# Fitting a minibinder to phosphoglycerate mutase

How does a small protein grip a surface that mixes aromatic rings, exposed glycine backbone and charges of both signs? That is the problem posed by this loop-rich site on phosphoglycerate mutase from Halobacteriales.

Target sequence, possibly one domain of the protein: MRGPSPSRAGEAGRNKMGTLLVARHGETTWNRDGRIQGWAPSRLTDQGQKQATALGTWLDERYGVDRVFASDLRRTRETAAAANDGYGGLPDPEFETDWRERGFGTMQGLYAEELLDEFPGHDRDASVISLDAAPEGGEGIPTFRGRVESAWDRAIATTDAGETTLVVTHGGVIKVLLAKLTDVDPDAALAKSSQPNCAANEIRLDAGSPELVSEEMTGWRTLLD

Starting binder, 63 residues: MREVFIRIPKGMDEEEVEEYVYPLFERMMGLSLEDAKEFLKYLLEEGWLEETEEDFILKFEVE

Modelled complex:
Amino acid sequence: MRGPSPSRAGEAGRNKMGTLLVARHGETTWNRDGRIQGWAPSRLTDQGQKQATALGTWLDERYGVDRVFASDLRRTRETAAAANDGYGGLPDPEFETDWRERGFGTMQGLYAEELLDEFPGHDRDASVISLDAAPEGGEGIPTFRGRVESAWDRAIATTDAGETTLVVTHGGVIKVLLAKLTDVDPDAALAKSSQPNCAANEIRLDAGSPELVSEEMTGWRTLLD
Amino acid sequence: MREVFIRIPKGMDEEEVEEYVYPLFERMMGLSLEDAKEFLKYLLEEGWLEETEEDFILKFEVE
Repeated sequence: MRGPSPSRAGEAGRNKMGTLLVARHGETTWNRDGRIQGWAPSRLTDQGQKQATALGTWLDERYGVDRVFASDLRRTRETAAAANDGYGGLPDPEFETDWRERGFGTMQGLYAEELLDEFPGHDRDASVISLDAAPEGGEGIPTFRGRVESAWDRAIATTDAGETTLVVTHGGVIKVLLAKLTDVDPDAALAKSSQPNCAANEIRLDAGSPELVSEEMTGWRTLLD
Repeated sequence: MREVFIRIPKGMDEEEVEEYVYPLFERMMGLSLEDAKEFLKYLLEEGWLEETEEDFILKFEVE
């Protein structure tokens, strides 16, 4: 909605849309080691820090970020901080548990192969995120999807026309959102490999209706050599 | 009865450990926050913490 004051036609030549940017955290020590992370407080590697900083610089060249949401896990907190080092002037993040990765409870810290010892029906070639059971202390897929969709609805509701919201989150969360946005079978989406660390996705809001514009953006890699 | 292992990467400060562990105790055993704090204290005092090259591991049994 345009205000009553005059505006330049070129700057606001049509109704502005909202923008959501959804990014995966930088590389962690457990990504490098191949461990199931869930809610574990794994930290970024030196490379994960560099990825996140490059992402921030790349975003600053392309977007005016008005709001930041993030998962409250260590790796996403560290990614948001490093991204701010690159962007310079990101809004303080609002940390929310609903943006967390799927919880894996007692399976956290195990390798994918060890998960098969407890759940031999799981497809060895599928991502652990697609496990069709609730690990002890962890989450089943319906609970995980439900809270992610709630967080997504809030991010949509708080992103006004002309605003850009950055969300720093996890591979499993991004799979849930992309499946929803592209009307893909959710189980198939969860079984796929996660996007690269610090990959970002652009979603445009037209009167609150989200549309995926670009997925798995990794253009920041050119800043790292 | 079965043994439970919670793996904690080395390098975490005390607050991070508590933030990670207390919700697991609550979800697995139904402990209140106060009881989860007492249980962690018990495990640490009684030596139910193992150390590997990369991790600390809390061990205990549940029904």

All structures and binding outcomes here are computed predictions, and none comes from an experiment. Each round mutates the template, the best design so far, and is compared with it. Mutations are always in the binder.

## The first strand and neighboring loop

Q: Binder R7 lies against target G109 and hydrogen-bonds to its backbone, close to the like charge of target R35, while binder P9 rests on target W30. What does R7→Q + P9→V do?

A: It scores far below the template, with no reliably predicted pose. Any relief of charge repulsion seems outweighed, though neither mutation can be blamed individually.

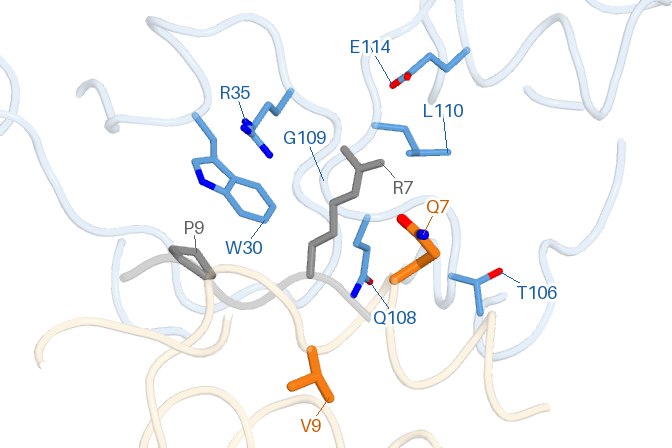
R7→Q + P9→V overlaid on the template's pose near target W30, R35 and G109, with old side chains gray, new ones orange and target residues blue. These views use one predicted model apiece and draw its polar contacts as dashes; the discussion ignores those that don't recur across predictions.

Q: What about P9→V + M12→Y, changing the residues that touch target W30 and P41, respectively?

A: This also falls far below the template and cannot be placed with confidence. The shared P9→V is a suspect, but is untested alone.

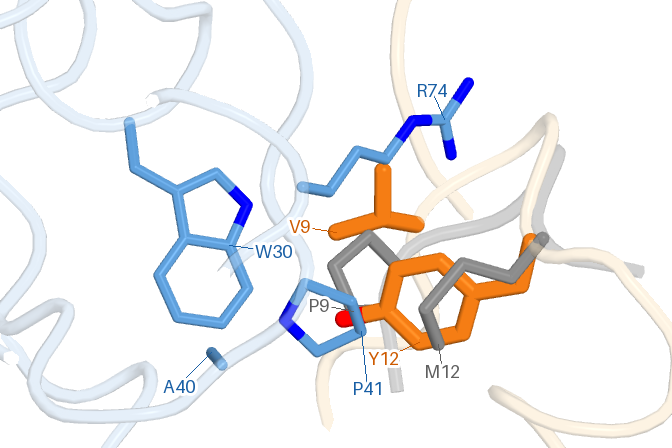
P9→V + M12→Y near target W30, P41 and R74.

## The first helix and its flanks

Q: Binder L24, in the first helix, sits against target G105. How does L24→D fare?

A: It scores far below the template, and no dependable pose emerges. Covering a glycine probably calls for a nonpolar group, since aspartate is costly to strip of water.

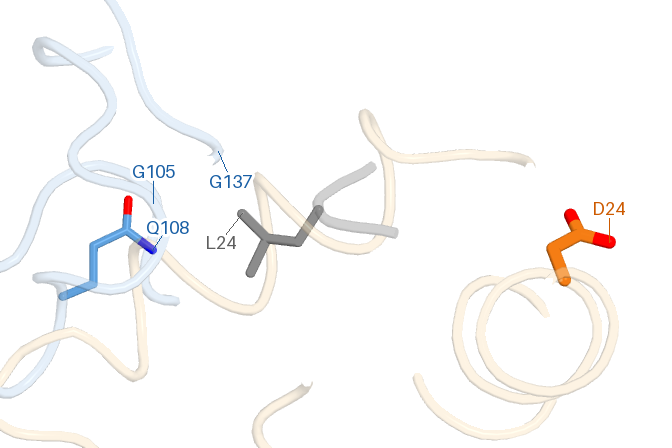
L24→D overlaid on the template's pose beside target G105, Q108 and G137.

Q: Binder M12 touches target P41, and binder Y20 covers target W39, A40 and P41 while hydrogen-bonding to Q108. What follows from M12→D + Y20→K?

A: The pair lands far below the template, its placement uncertain. Two charges replace groups covering a largely nonpolar patch, and either could be responsible.

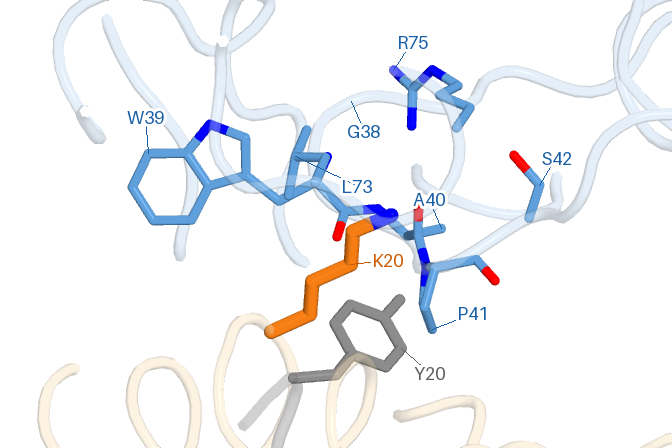
Y20→K overlaid on the template's pose near target W39, A40 and P41.

Q: How does R2→K + Y20→T compare, altering both that tyrosine and the arginine that forms a salt bridge with target E136?

A: It scores far below the template, without a trustworthy pose. Lysine keeps the charge, so losing the broad ring is a plausible cause, but the effects are not separated.

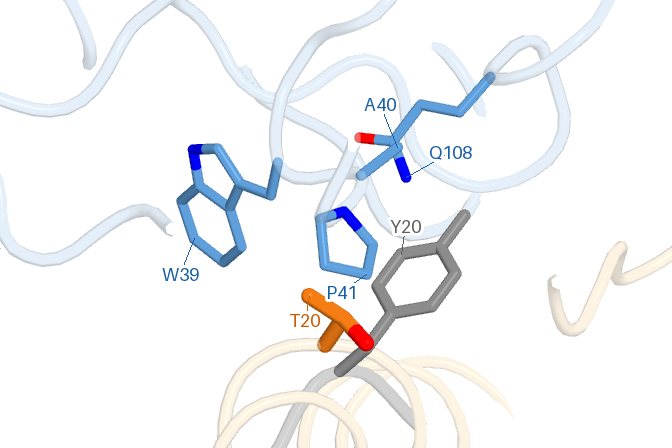
Y20→T overlaid on the template's pose near target W39, P41 and Q108.

Q: And R2→P alone, at the same salt bridge with target E136?

A: The score is far below the template's, and the complex is unresolved. Proline removes the charge and a backbone hydrogen-bond donor, so it may disturb both the bridge and the binder's first strand.

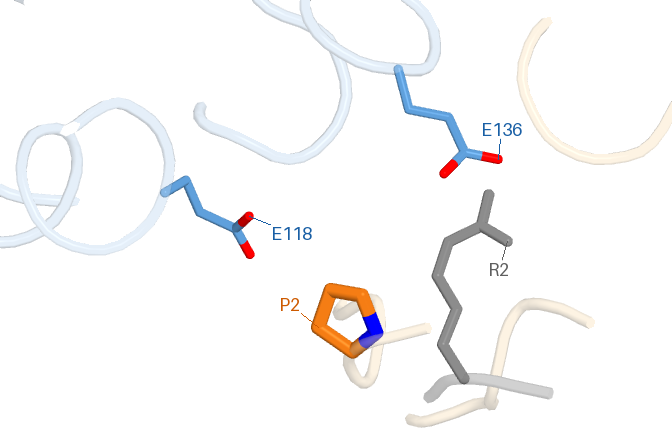
R2→P overlaid on the template's pose near target E118 and E136.

Q: Binder P23 has no lasting target contact, while binder M28 touches target T106 and E136. What does P23→H + M28→V bring?

A: It scores above the template and replaces it. H23 meets target W39, V28 stays against E136, and binder V4 now touches target T106. Removing a proline may also steady the helix, but the credit cannot be divided.

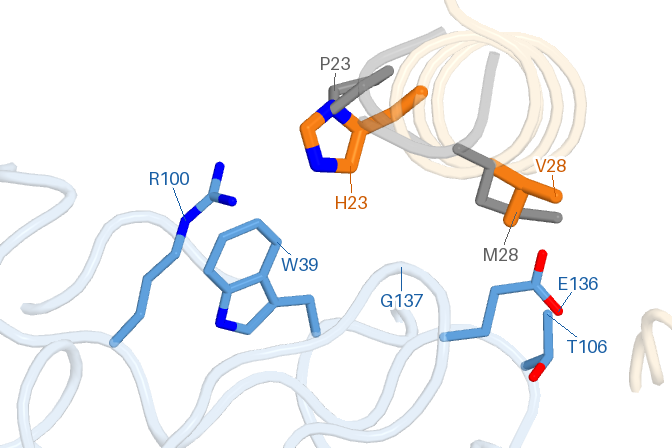
P23→H + M28→V with target W39, T106 and E136.

Q: With binder V28 against target E136 and binder D55 salt-bridged to target R35, how does V28→H + D55→Y do?

A: It comes in far below the template, with no convincing pose. Losing the charge pair or crowding position 28 could each account for this.

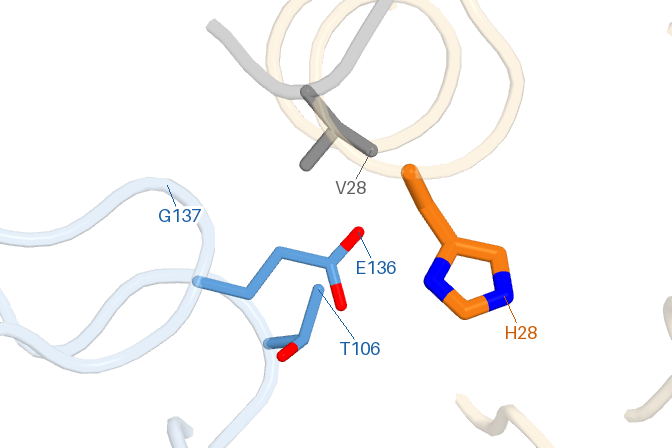
V28→H near target T106, E136 and G137.

Q: Binder R7 now lies along target G109 and L110, still near R35, and binder V28 touches target E136. What happens with R7→L + V28→S?

A: The variant scores far below the template and has no reliable placement. Arginine's reach and charge, valine's nonpolar surface, or both may be needed.

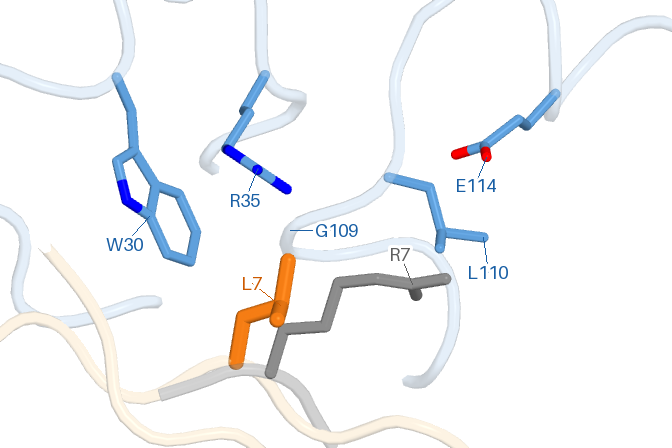
R7→L near target R35, G109, L110 and E114.

## The binder's loops and third strand

Q: Binder M12 leans on target P41, whereas binder W48 makes no persistent target contact. Where does M12→E + W48→K rank?

A: It scores above the template, and both mutations carry forward. E12 hydrogen-bonds to the backbone of target R43 and pairs with target R74, which loses its bridge to binder E16. K48 has no stable target partner. The new polar contacts may help, though an indirect effect of K48 remains possible.

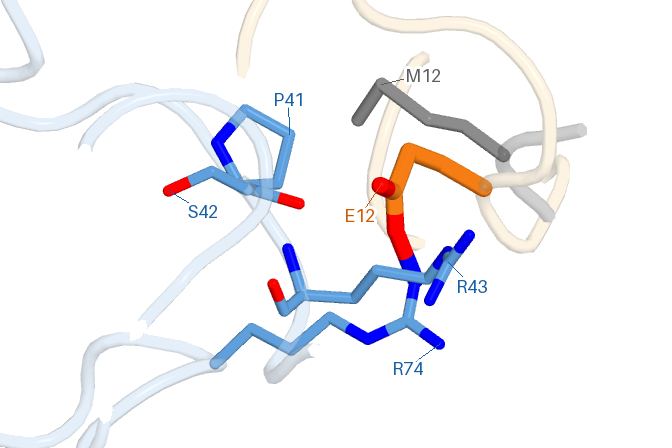
M12→E with target P41, R43 and R74.

Q: Binder V62 only grazes target E136. What comes of V62→N?

A: It scores below the template, although N62 gains a hydrogen bond to target E136. Asparagine generally suits strands less well than valine, which may cost more than the bond returns.

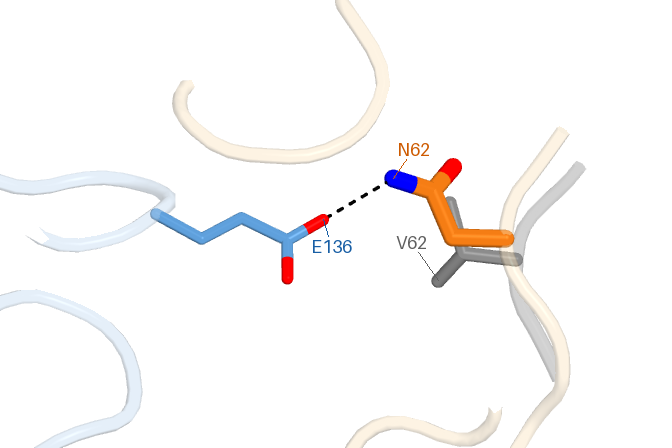
V62→N beside target E136.

## Across the helix and strand faces

Q: What does Y20→F + L24→Q do, given that Y20 covers target W39, A40 and P41 and bonds to Q108, while L24 covers target G105?

A: The score drops far below the template's. F20 keeps the packing but loses the hydrogen bond, while Q24 still touches target G105 and bonds to its backbone. The missing hydroxyl may matter, as may burying a polar group at position 24, which would agree with L24→D.

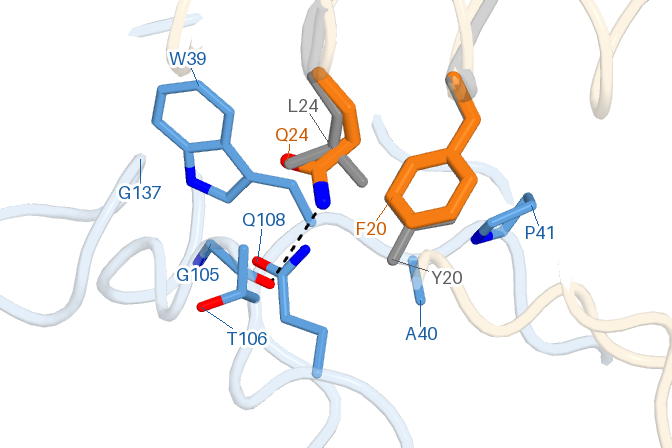
Y20→F + L24→Q among target W39, P41, G105 and Q108.

Q: Binder F5 makes only glancing contact with target T106. How does F5→R fare?

A: Scoring above the template, it becomes the new one. R5 itself remains marginal to the interface, so the benefit is probably indirect. Binder R7 trades its contact with target G109 for a salt bridge to E114, binder P9 reaches target R35, and binder E12 hydrogen-bonds to target W30.

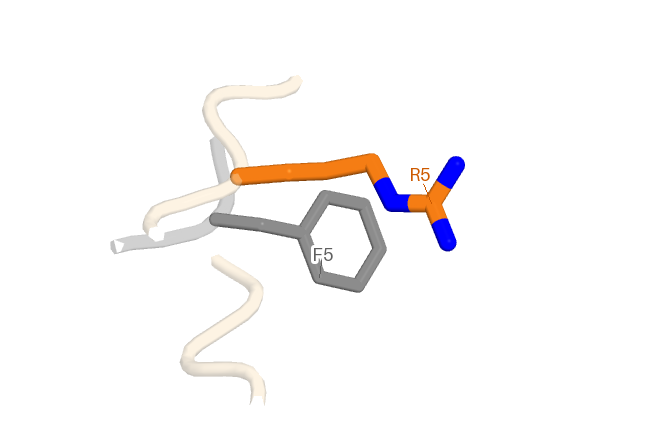
F5→R, with no target residue near enough to draw.

Q: Binder R27 lies against target W39 and G137 and hydrogen-bonds to the backbone of G137 and G138. What is the effect of R27→Q?

A: This one scores below the template. Q27 retains the packing but not the bonds, and the newly gained contacts of binder P9 and E12 disappear. Glutamine probably lacks the reach to bond with this glycine loop.

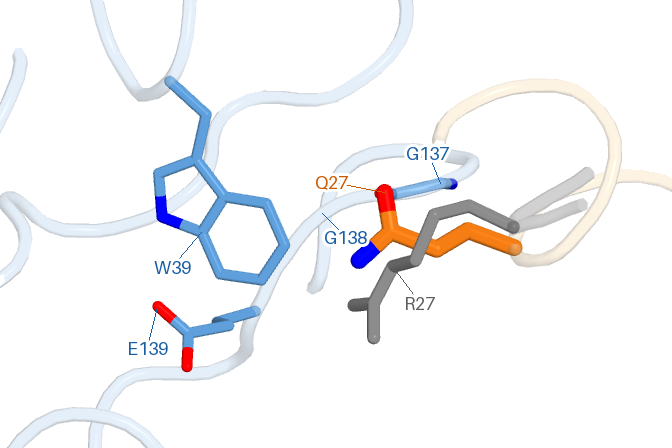
R27→Q beside target W39, G137 and G138.

Q: Binder R5 skims target T106, E12 bonds with target W30 and R74, Y20 contacts target W39, A40, P41 and Q108, and binder G30 has no regular partner. What about R5→K + E12→M + Y20→W + G30→K?

A: Together they score above the template and are all kept. W20 covers target W30, A40, P41 and Q108, giving up W39 and the hydrogen bond, while M12 touches target W30 and P41. Binder E16 regains its bridge to target R74 and loses one to R77, and binder V4 and R7 return to target T106 and G109. Neither lysine makes much contact. Better nonpolar coverage around target W30 is a plausible reason, but no mutation is isolated.

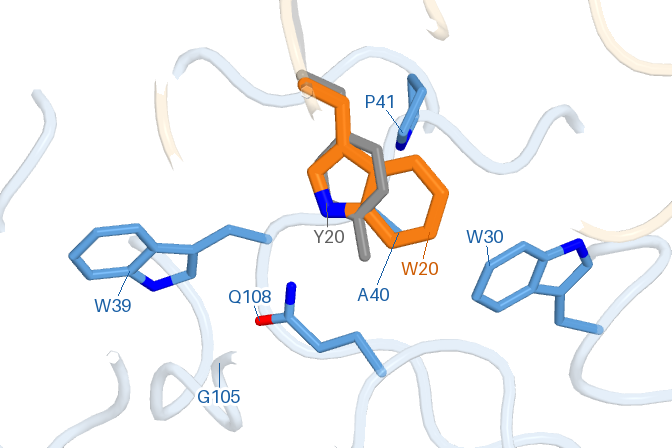
Y20→W with target W30, A40, P41 and Q108.

Q: Binder R7 now rests on target G109 and L110 and pairs with E114, with target R35 still close. How does R7→Q do alone?

A: It scores far below the template, leaving no credible pose. As with the earlier glutamine and leucine variants, the result suggests that a long, positive side chain is worth the nearby like charge.

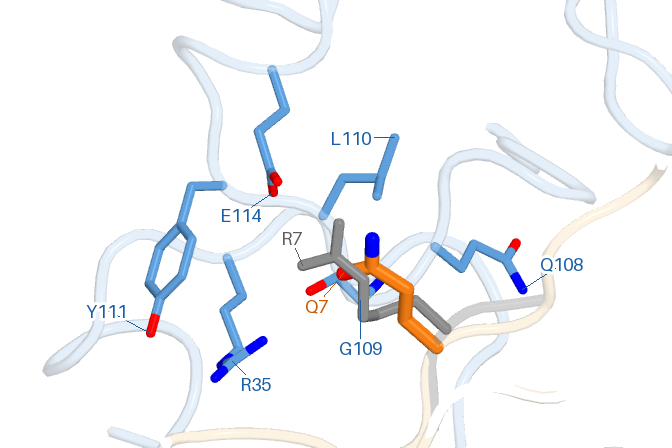
R7→Q near target R35, G109, L110 and E114.

## The whole interface

The best design is the template from round 15, which scores far above the start and differs from it by F5→K + Y20→W + P23→H + M28→V + G30→K + W48→K. Its interface is predicted with confidence.

Final sequence: MREVKIRIPKGMDEEEVEEWVYHLFERVMKLSLEDAKEFLKYLLEEGKLEETEEDFILKFEVE

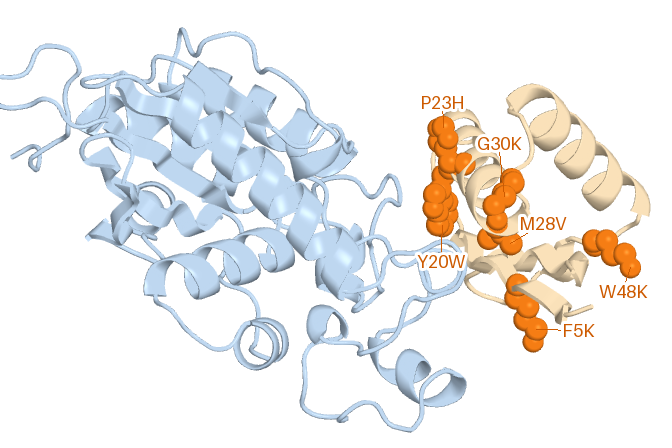
The final complex, with the target pale blue, the binder pale orange and side chains that differ from the start as orange spheres.

The predictions favor nonpolar cover for the target's W30, A40 and P41 patch, supplied by binder P9, M12 and a large aromatic ring at position 20. Position 12 also accommodates glutamate, which can pair with target R74. Binder L24 covers target G105, while the small binder residues V4 and V28 fit against target T106 and E136.

Around these, the models favor long, charged side chains: binder R2 for target E136, R7 for target G109, L110 and E114, and R27 for the backbone of target G137 and G138. Binder acids meet the target's arginines, with E16 at R74 and both E54 and D55 at R35.

Single mutations argue against proline at binder position 2, glutamine at 7 or 27, aspartate at 24 and asparagine at 62. Combined mutations caution, less firmly, against losing P9 or the ring at 20. The predictions favor keeping well-placed nonpolar side chains over exchanging them merely to add a hydrogen bond.